Engineer: The binder covers a mostly helical surface of UPF0122 protein A6P36_03610, from unclassified Candidatus Arthromitus, where hydrophobic side chains lie among charged ones.

The target sequence is: MDKKDLENRNQIILLIDVYGELLTEKQKRILELYFFDDLSLVEISKINNSSRQSILYSINKSIDQLKIFEEKMKILEKDRELKTKKEILLKKLSECLDYDSNCELYNFIENM

The starting minibinder, 73 residues long, is: MSRRERYIRRIRAAMRGPVPSRKARYLAELLRLLLEEAEDDDDDDDDEFLDQLIRNFERFMARERRARRRRRR

Backbone model:
């Protein structure tokens, strides 16, 4: 599994955590089996008594819905942007301020 | 009363009282945004999708409020 596939999988897991409650219980369960429990399409199809093609369709449809929700709310995008800004700020502060003398400021920024 | 107004009242009713979690707040905001983008048109497929989302949200809110009560007891 290359780096891009691992990052894409992690992004989908985050989408499920943020928006998954708006999916049906069946959709959410299939996504959890596939992304959290790492079951194959064959294994999921046996559990749901459905074809592999039907399970794959459900997964792709659910992912598309989750991406639409993120396009509207941008919760993950905003969190990522804030994390990046925090990392940049902390790096610049470390160039000018000693951590031991300013640890409360560093801790405040990290926990924003 | 329009269908959009009925959906908004359902969201408002589900949000009555203290908000049980941050997730409840942003999911309610998401539903309001989706309703604002849905025009009052005759597309029954859009109405069925929105109604399903609101029903799922109502179930989520019920679960959250039950879990909150159990935690406090």
């Amino acid at each position: 599994m290359d780096k891009k596939d691992l990052e894409n999988r992690n992004q989908i897991i985050l989408l499920i955590d943020v928006y998954g409650e708006l999916l049906t219980e069946k959709q959410k369960r299939i996504l959890e089996l596939y992304f959290f429990d790492d079951l194959s399409l064959v294994e999921i199809s046996k559990i749901n008594n459905s074809s592999r093609q039907s399970i794959l369709y459900s997964i792709n449809k659910s992912i598309d819905q989750l991406k639409i929700f993120e396009e509207k709310m941008k919760i993950l995008e905003k969190d990522r942007e804030l994390k990046t800004k925090k990392e940049i700020l902390l790096k610049k502060l470390s160039e000018c301020l000693d951590y031991d003398s300013n640890c409360e400021l560093y801790n405040f920024i990290e926990n924003m | 009363m329009s269908r959009r107004e009925r959906y908004i009242r359902r969201i408002r009713a589900a949000m009555r009282g203290p908000v049980p979690s941050r997730k409840a707040r942003y999911l309610a905001e998401l539903l309001r945004l989706l309703l604002e983008e849905a025009e009052d048109d005759d597309d029954d497929d859009d109405d069925e999708f929105l109604d399903q989302l609101i029903r799922n949200f109502e179930r989520f809110m019920a679960r959250e409020r039950r879990a909150r009560r159990r935690r406090r007891r």

How do they meet?

Analyst: All structures and outcomes here are computed, and none comes from a measurement. The binder's second and third helices cover the target's hydrophobic Val18, Tyr19, Leu22, Phe69, Met73 and Ile75, and reach its charged Asp17, Glu21, Glu25 and Lys72.

Engineer: What does Leu30→Ser do in the binder's second helix?

Analyst: It ranks worse than the start. Leu30 nestles against the target's Tyr19, Leu22, Phe69, Lys72 and Met73, while the serine candidate cannot be placed reliably. A small polar group probably leaves that greasy patch uncovered.

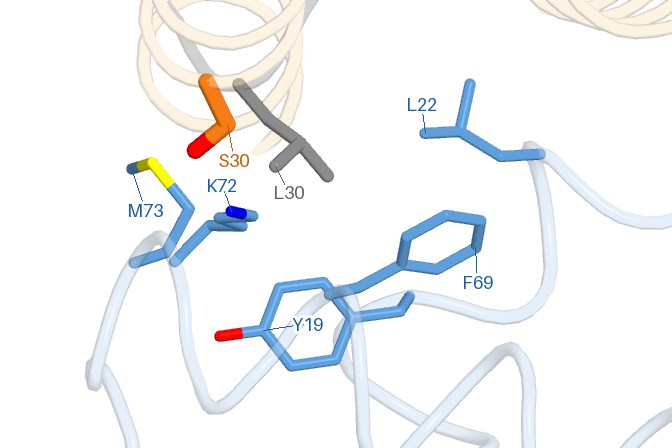
Leu30→Ser is overlaid on the earlier pose, with the old side chain gray, the new one orange, and target Tyr19, Leu22, Phe69, Lys72 and Met73 blue. These views use one predicted model apiece and draw its polar contacts as dashes; a bond that most other predictions lack is treated as absent in the text.

Engineer: And Asp51→Leu, in the third helix?

Analyst: It ranks far better and becomes the current lead. Neither residue keeps a contact with the target, so contacts don't explain the gain. Leucine favors helices more than aspartate does, and may steady this one after a very acidic stretch.

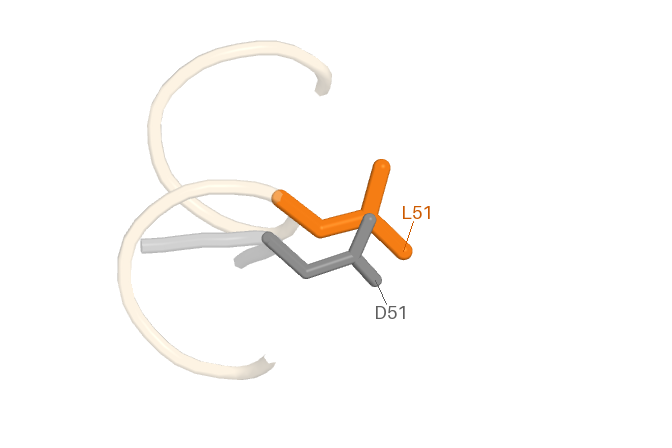
Asp51→Leu is shown with no target residue near enough to draw.

Engineer: What about Phe49→Tyr on the same helix?

Analyst: The modelled interface improves greatly, and Tyr49 joins Leu51 in the current lead. Both rings only graze the target's Gln65 and Phe69. A hydroxyl may suit this partly polar edge, though no new contact accounts for the gain.

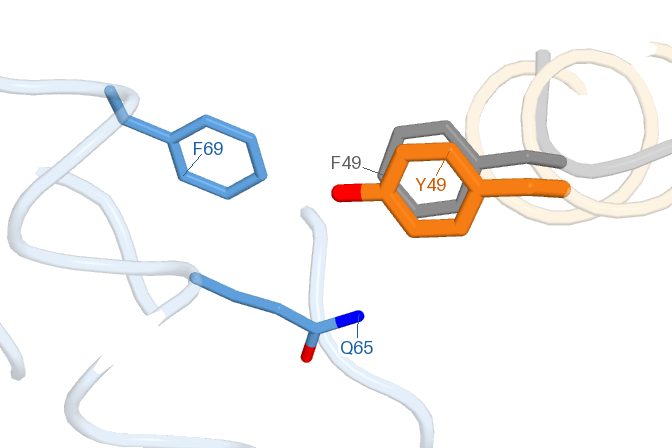
Phe49→Tyr appears beside target Gln65 and Phe69.

Engineer: How does Phe60→Lys fare?

Analyst: It underperforms the current lead badly in silico. The third-helix ring rests against target Glu21, and with lysine there is no dependable binding arrangement. Opposite charges might seem a natural match, but a broad, rigid surface apparently serves better here.

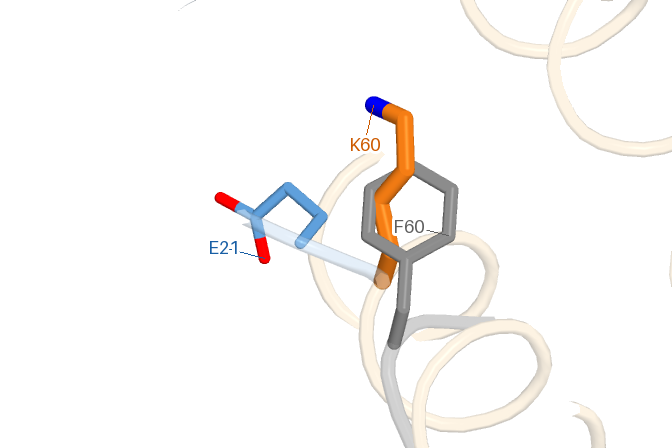
Phe60→Lys is shown with target Glu21.

Engineer: Back on the second helix, what about Lys23→Glu?

Analyst: That is expected to hurt severely. Lys23 donates a hydrogen bond to the backbone of target Asp17, and the mutant's placement is uncertain. Glutamate cannot donate that bond, and the acidic surroundings may repel it.

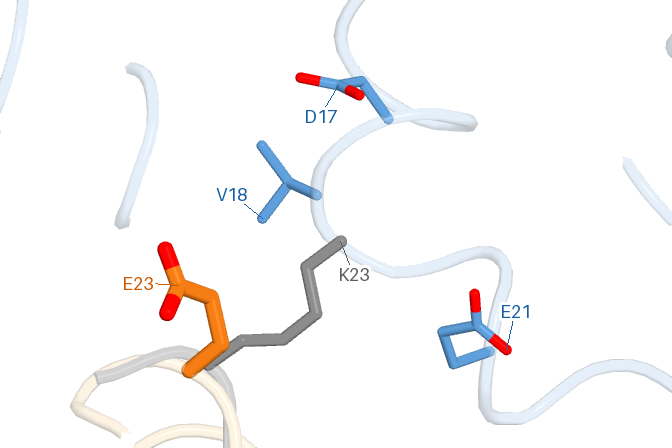
Lys23→Glu is superimposed on the earlier pose near target Asp17, Val18 and Glu21.

Engineer: And Tyr26→Val, one turn along?

Analyst: The ranking is essentially unchanged, so the current lead stays. Tyr26 touches target Val18 and Ile75 and hydrogen-bonds to the Val18 backbone, whereas valine keeps only Ile75. Elsewhere, binder Tyr49 gains a hydrogen bond to target Gln65, and binder Leu34 loses target Phe69. The ring at 26 seems dispensable.

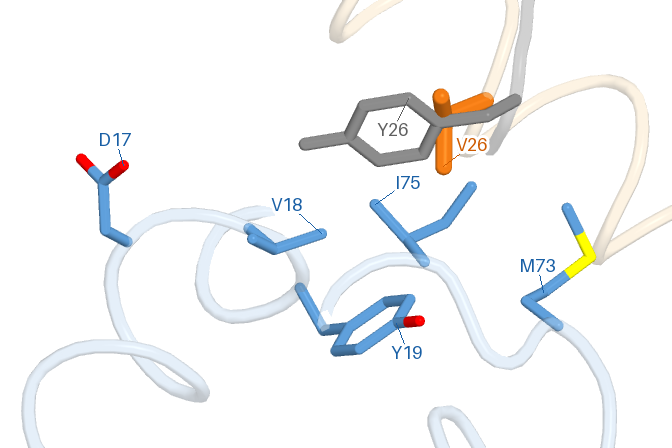
Tyr26→Val is drawn among target Asp17, Val18, Tyr19, Met73 and Ile75.

Engineer: What happens with Glu29→Arg, also on the second helix?

Analyst: The modelled interface deteriorates. Either side chain leans on target Met73, but the current lead's salt bridge from binder Arg22 to target Asp79 disappears. Reversing the charge may disturb the electrostatics of an already arginine-rich binder.

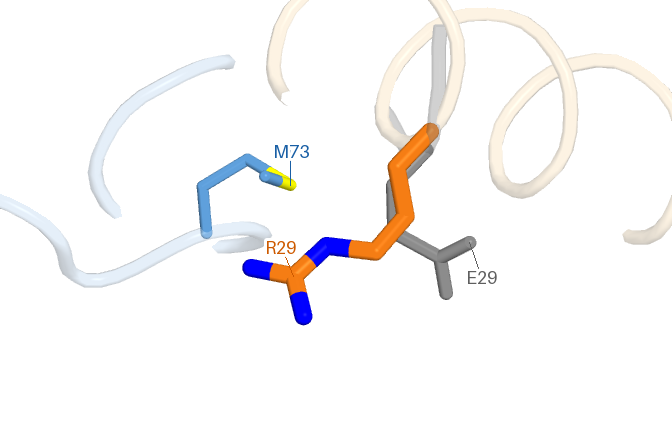
Glu29→Arg appears next to target Met73.

Engineer: And Leu33→Glu?

Analyst: This candidate ranks far worse. Both residues only brush the target's Lys72 and Met73, though neighboring binder Leu34 loses target Phe69. Direct contacts explain little, but a charge beside the hydrophobic patch may unsettle the second helix's packing.

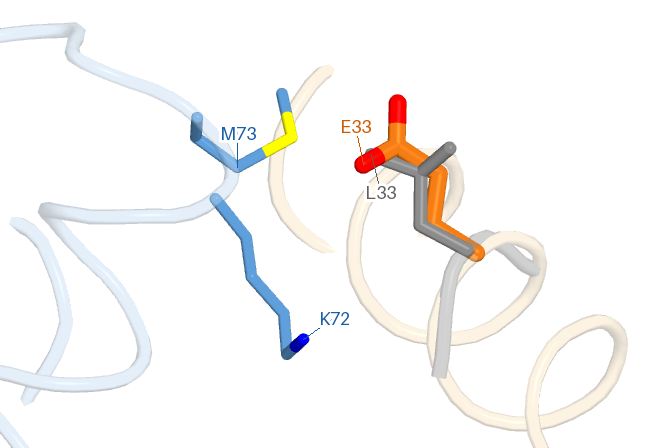
Leu33→Glu is shown with target Lys72 and Met73.

Engineer: What does Glu37→Trp give?

Analyst: A large deterioration of the modelled interface. Glu37, further along that helix, lies against target Lys72 and forms a salt bridge with it. Tryptophan yields no trustworthy pose, plausibly because it removes the charge pairing and adds bulk.

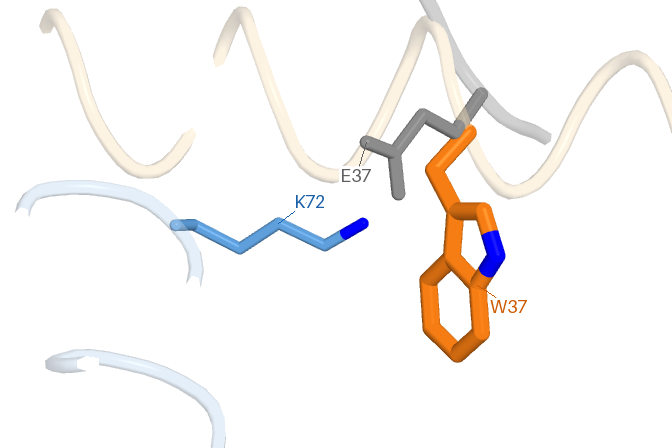
Glu37→Trp is drawn beside target Lys72.

Engineer: How about Lys23→Val?

Analyst: It ranks far worse. Valine's side chain cannot make lysine's hydrogen bond to the target's Asp17 backbone, and the binder's position becomes uncertain. Since a neutral replacement also suffers, losing the long, positive donor seems to matter even without repulsion.

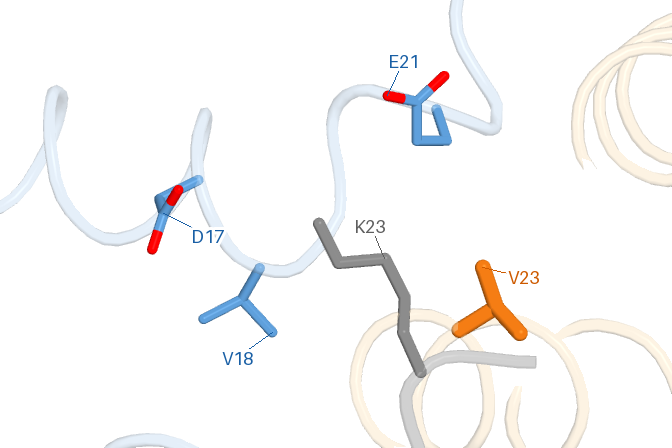
Lys23→Val is overlaid on the earlier pose with target Asp17, Val18 and Glu21.

Engineer: And Glu29→Gly?

Analyst: It is expected to hurt greatly. Contact with target Met73 dwindles, while binder Leu33 settles against target Lys72 and binder Leu34 leaves target Phe69. Glycine offers no side chain for packing and probably loosens the helix.

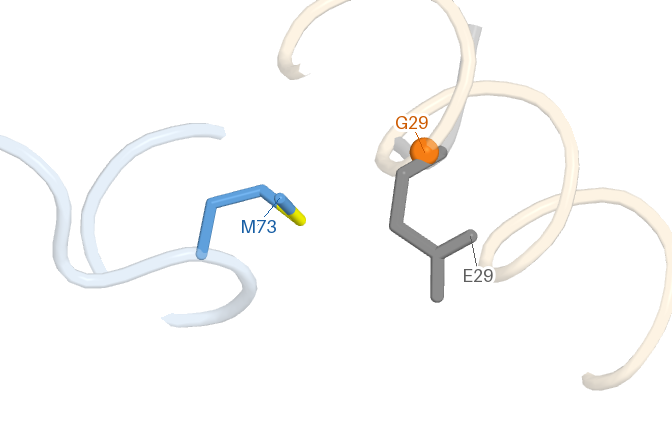
Glu29→Gly is shown near target Met73.

Engineer: What comes of Leu34→Ala?

Analyst: In silico, it underperforms by a wide margin. Leu34 reaches from the second helix to the target's Phe69 and Lys72, and the alanine candidate has no reliable placement. A methyl group is probably too short to fill that space.

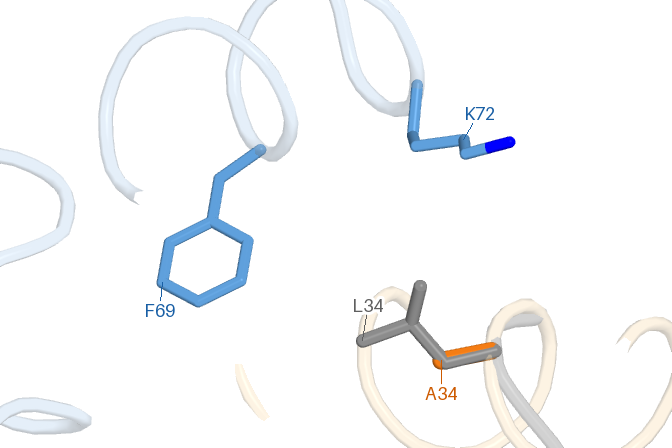
Leu34→Ala is superimposed on the earlier pose beside target Phe69 and Lys72.

Engineer: And Glu29→Tyr?

Analyst: The modelled interface deteriorates sharply. Where glutamate rests on target Met73, tyrosine leaves the complex without a convincing arrangement. The lost charge or the bulky ring could be responsible.

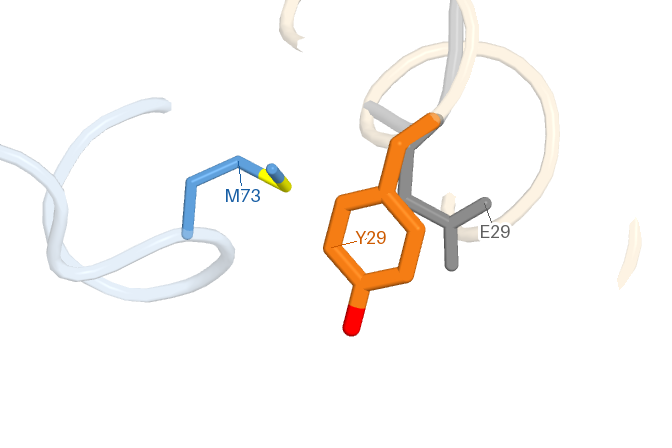
Glu29→Tyr is laid over the earlier pose next to target Met73.

Engineer: How does Tyr26→Met compare?

Analyst: It ranks worse. Methionine keeps target Val18 and Ile75 and adds Tyr19 and Met73, but the backbone hydrogen bond goes, as does binder Arg22's salt bridge to target Asp79. Valine loses that hydrogen bond without penalty, so methionine's flexibility or the missing salt bridge is a likelier cause.

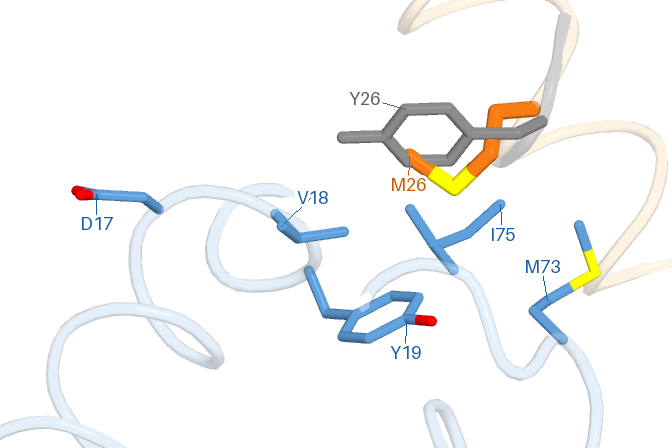
Tyr26→Met appears among target Asp17, Val18, Tyr19, Met73 and Ile75.

Engineer: What about Leu31→Phe?

Analyst: This mutation is expected to hurt a great deal. In the current lead, Leu31 on the second helix touches target Leu22, and with phenylalanine no clear pose emerges. The ring may be too large for a spot that several binder side chains share.

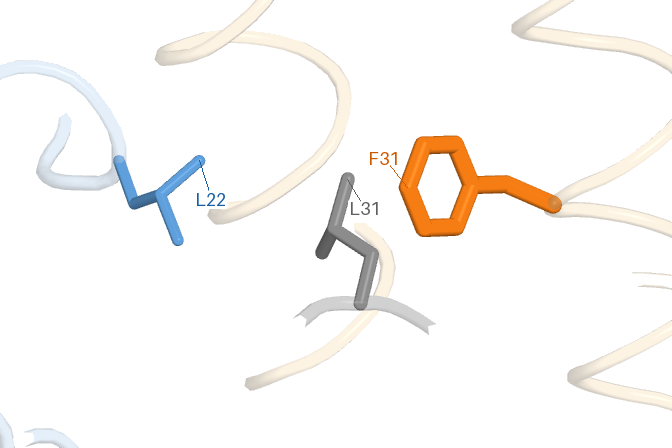
Leu31→Phe is overlaid on the earlier pose beside target Leu22.

Engineer: And Leu30→Val?

Analyst: It ranks far worse. Valine retains the target's Tyr19, Leu22, Phe69 and Met73 but loses Lys72. New packing of binder Leu33 against target Lys72, and binder Tyr49 against target Gln65, doesn't compensate. Together with serine, this suggests that the position needs leucine's reach as well as its hydrophobicity.

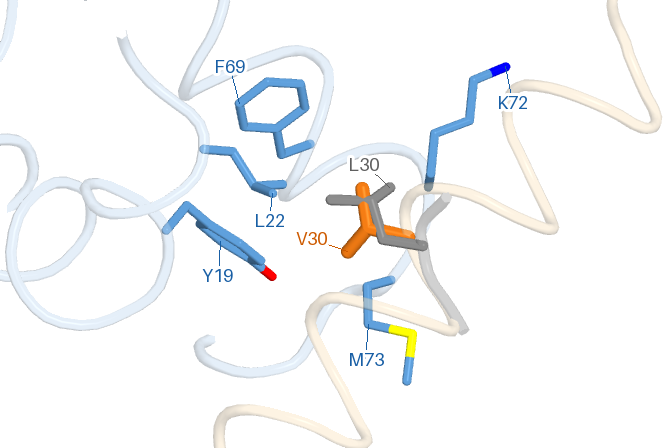
Leu30→Val is drawn with target Tyr19, Leu22, Phe69, Lys72 and Met73.

Engineer: What does Glu29→Gln do?

Analyst: It underperforms in silico, although it keeps the contact with target Met73 and binder Tyr49 gains a hydrogen bond to target Gln65. Glutamine is nearly glutamate's shape, so the negative charge, which every replacement here removes, probably matters.

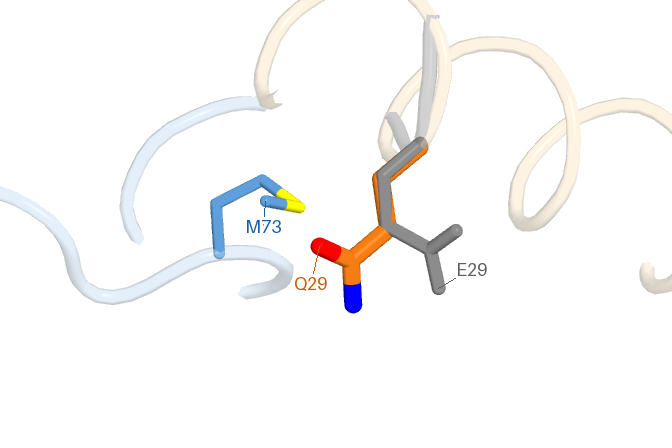
Glu29→Gln is shown against target Met73.

Engineer: And Arg59→Ser, on the third helix?

Analyst: It ranks about level with the current lead and isn't carried forward. Arginine lies against target Glu25, while serine makes no lasting contact. That peripheral interaction apparently contributes little.

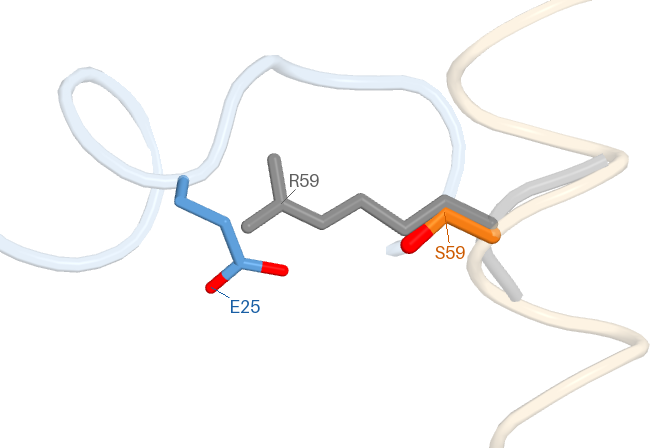
Arg59→Ser appears near target Glu25.

Engineer: How does Tyr26→Ile fare?

Analyst: It outperforms the current lead in silico and replaces it. Isoleucine gives up the backbone hydrogen bond but keeps packing against target Val18 and Ile75. Binder Tyr49 gains a hydrogen bond to target Gln65, while binder Leu34 and Gln52 lose target Phe69 and Thr24, respectively. Isoleucine may suit the site because it reaches further than valine and is less flexible than methionine.

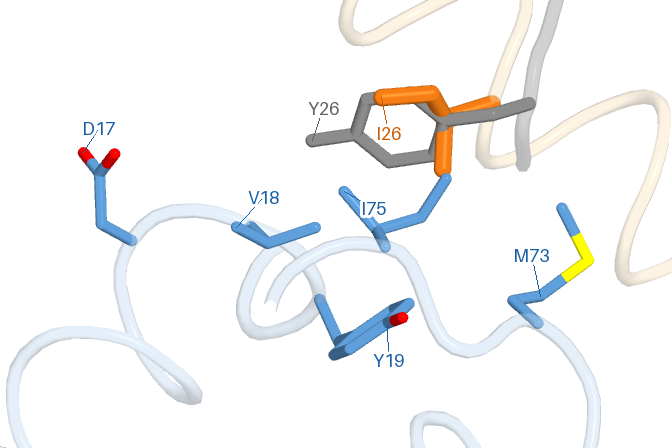
Tyr26→Ile is drawn among target Asp17, Val18, Tyr19, Met73 and Ile75.

Engineer: Which design is best overall?

Analyst: Tyr26→Ile/Phe49→Tyr/Asp51→Leu, which ranks far better than the start and has a confidently predicted interface.

Its sequence is: MSRRERYIRRIRAAMRGPVPSRKARILAELLRLLLEEAEDDDDDDDDEYLLQLIRNFERFMARERRARRRRRR

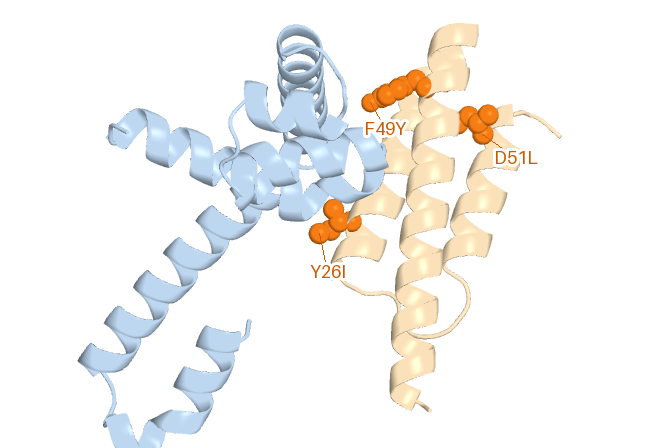
The final complex shows the target in pale blue and the binder in pale orange, with the Ile26, Tyr49 and Leu51 side chains as orange spheres.

Engineer: So what does this target want from a binder?

Analyst: The predictions favor a closely fitted hydrophobic center, with binder leucines at 30, 31 and 34 covering the target's surface around Leu22, Phe69 and Lys72, and isoleucine at 26 against target Val18 and Ile75. Binder Leu27, Leu53, Asn56 and Phe57 also surround target Leu22, though no candidate tests them.

Around that center, they favor binder Lys23 for the target's Asp17 backbone, Glu37 for its Lys72, Glu29 beside its Met73, and Phe60 against its Glu21. Binder Leu33, Tyr49 and Leu51 are preferred despite little or no direct contact. The changes to avoid, as modelled, are shortening or enlarging the central leucines, putting charge at 33 or 60, using methionine at 26, and giving up the charged side chains at 23, 29 and 37.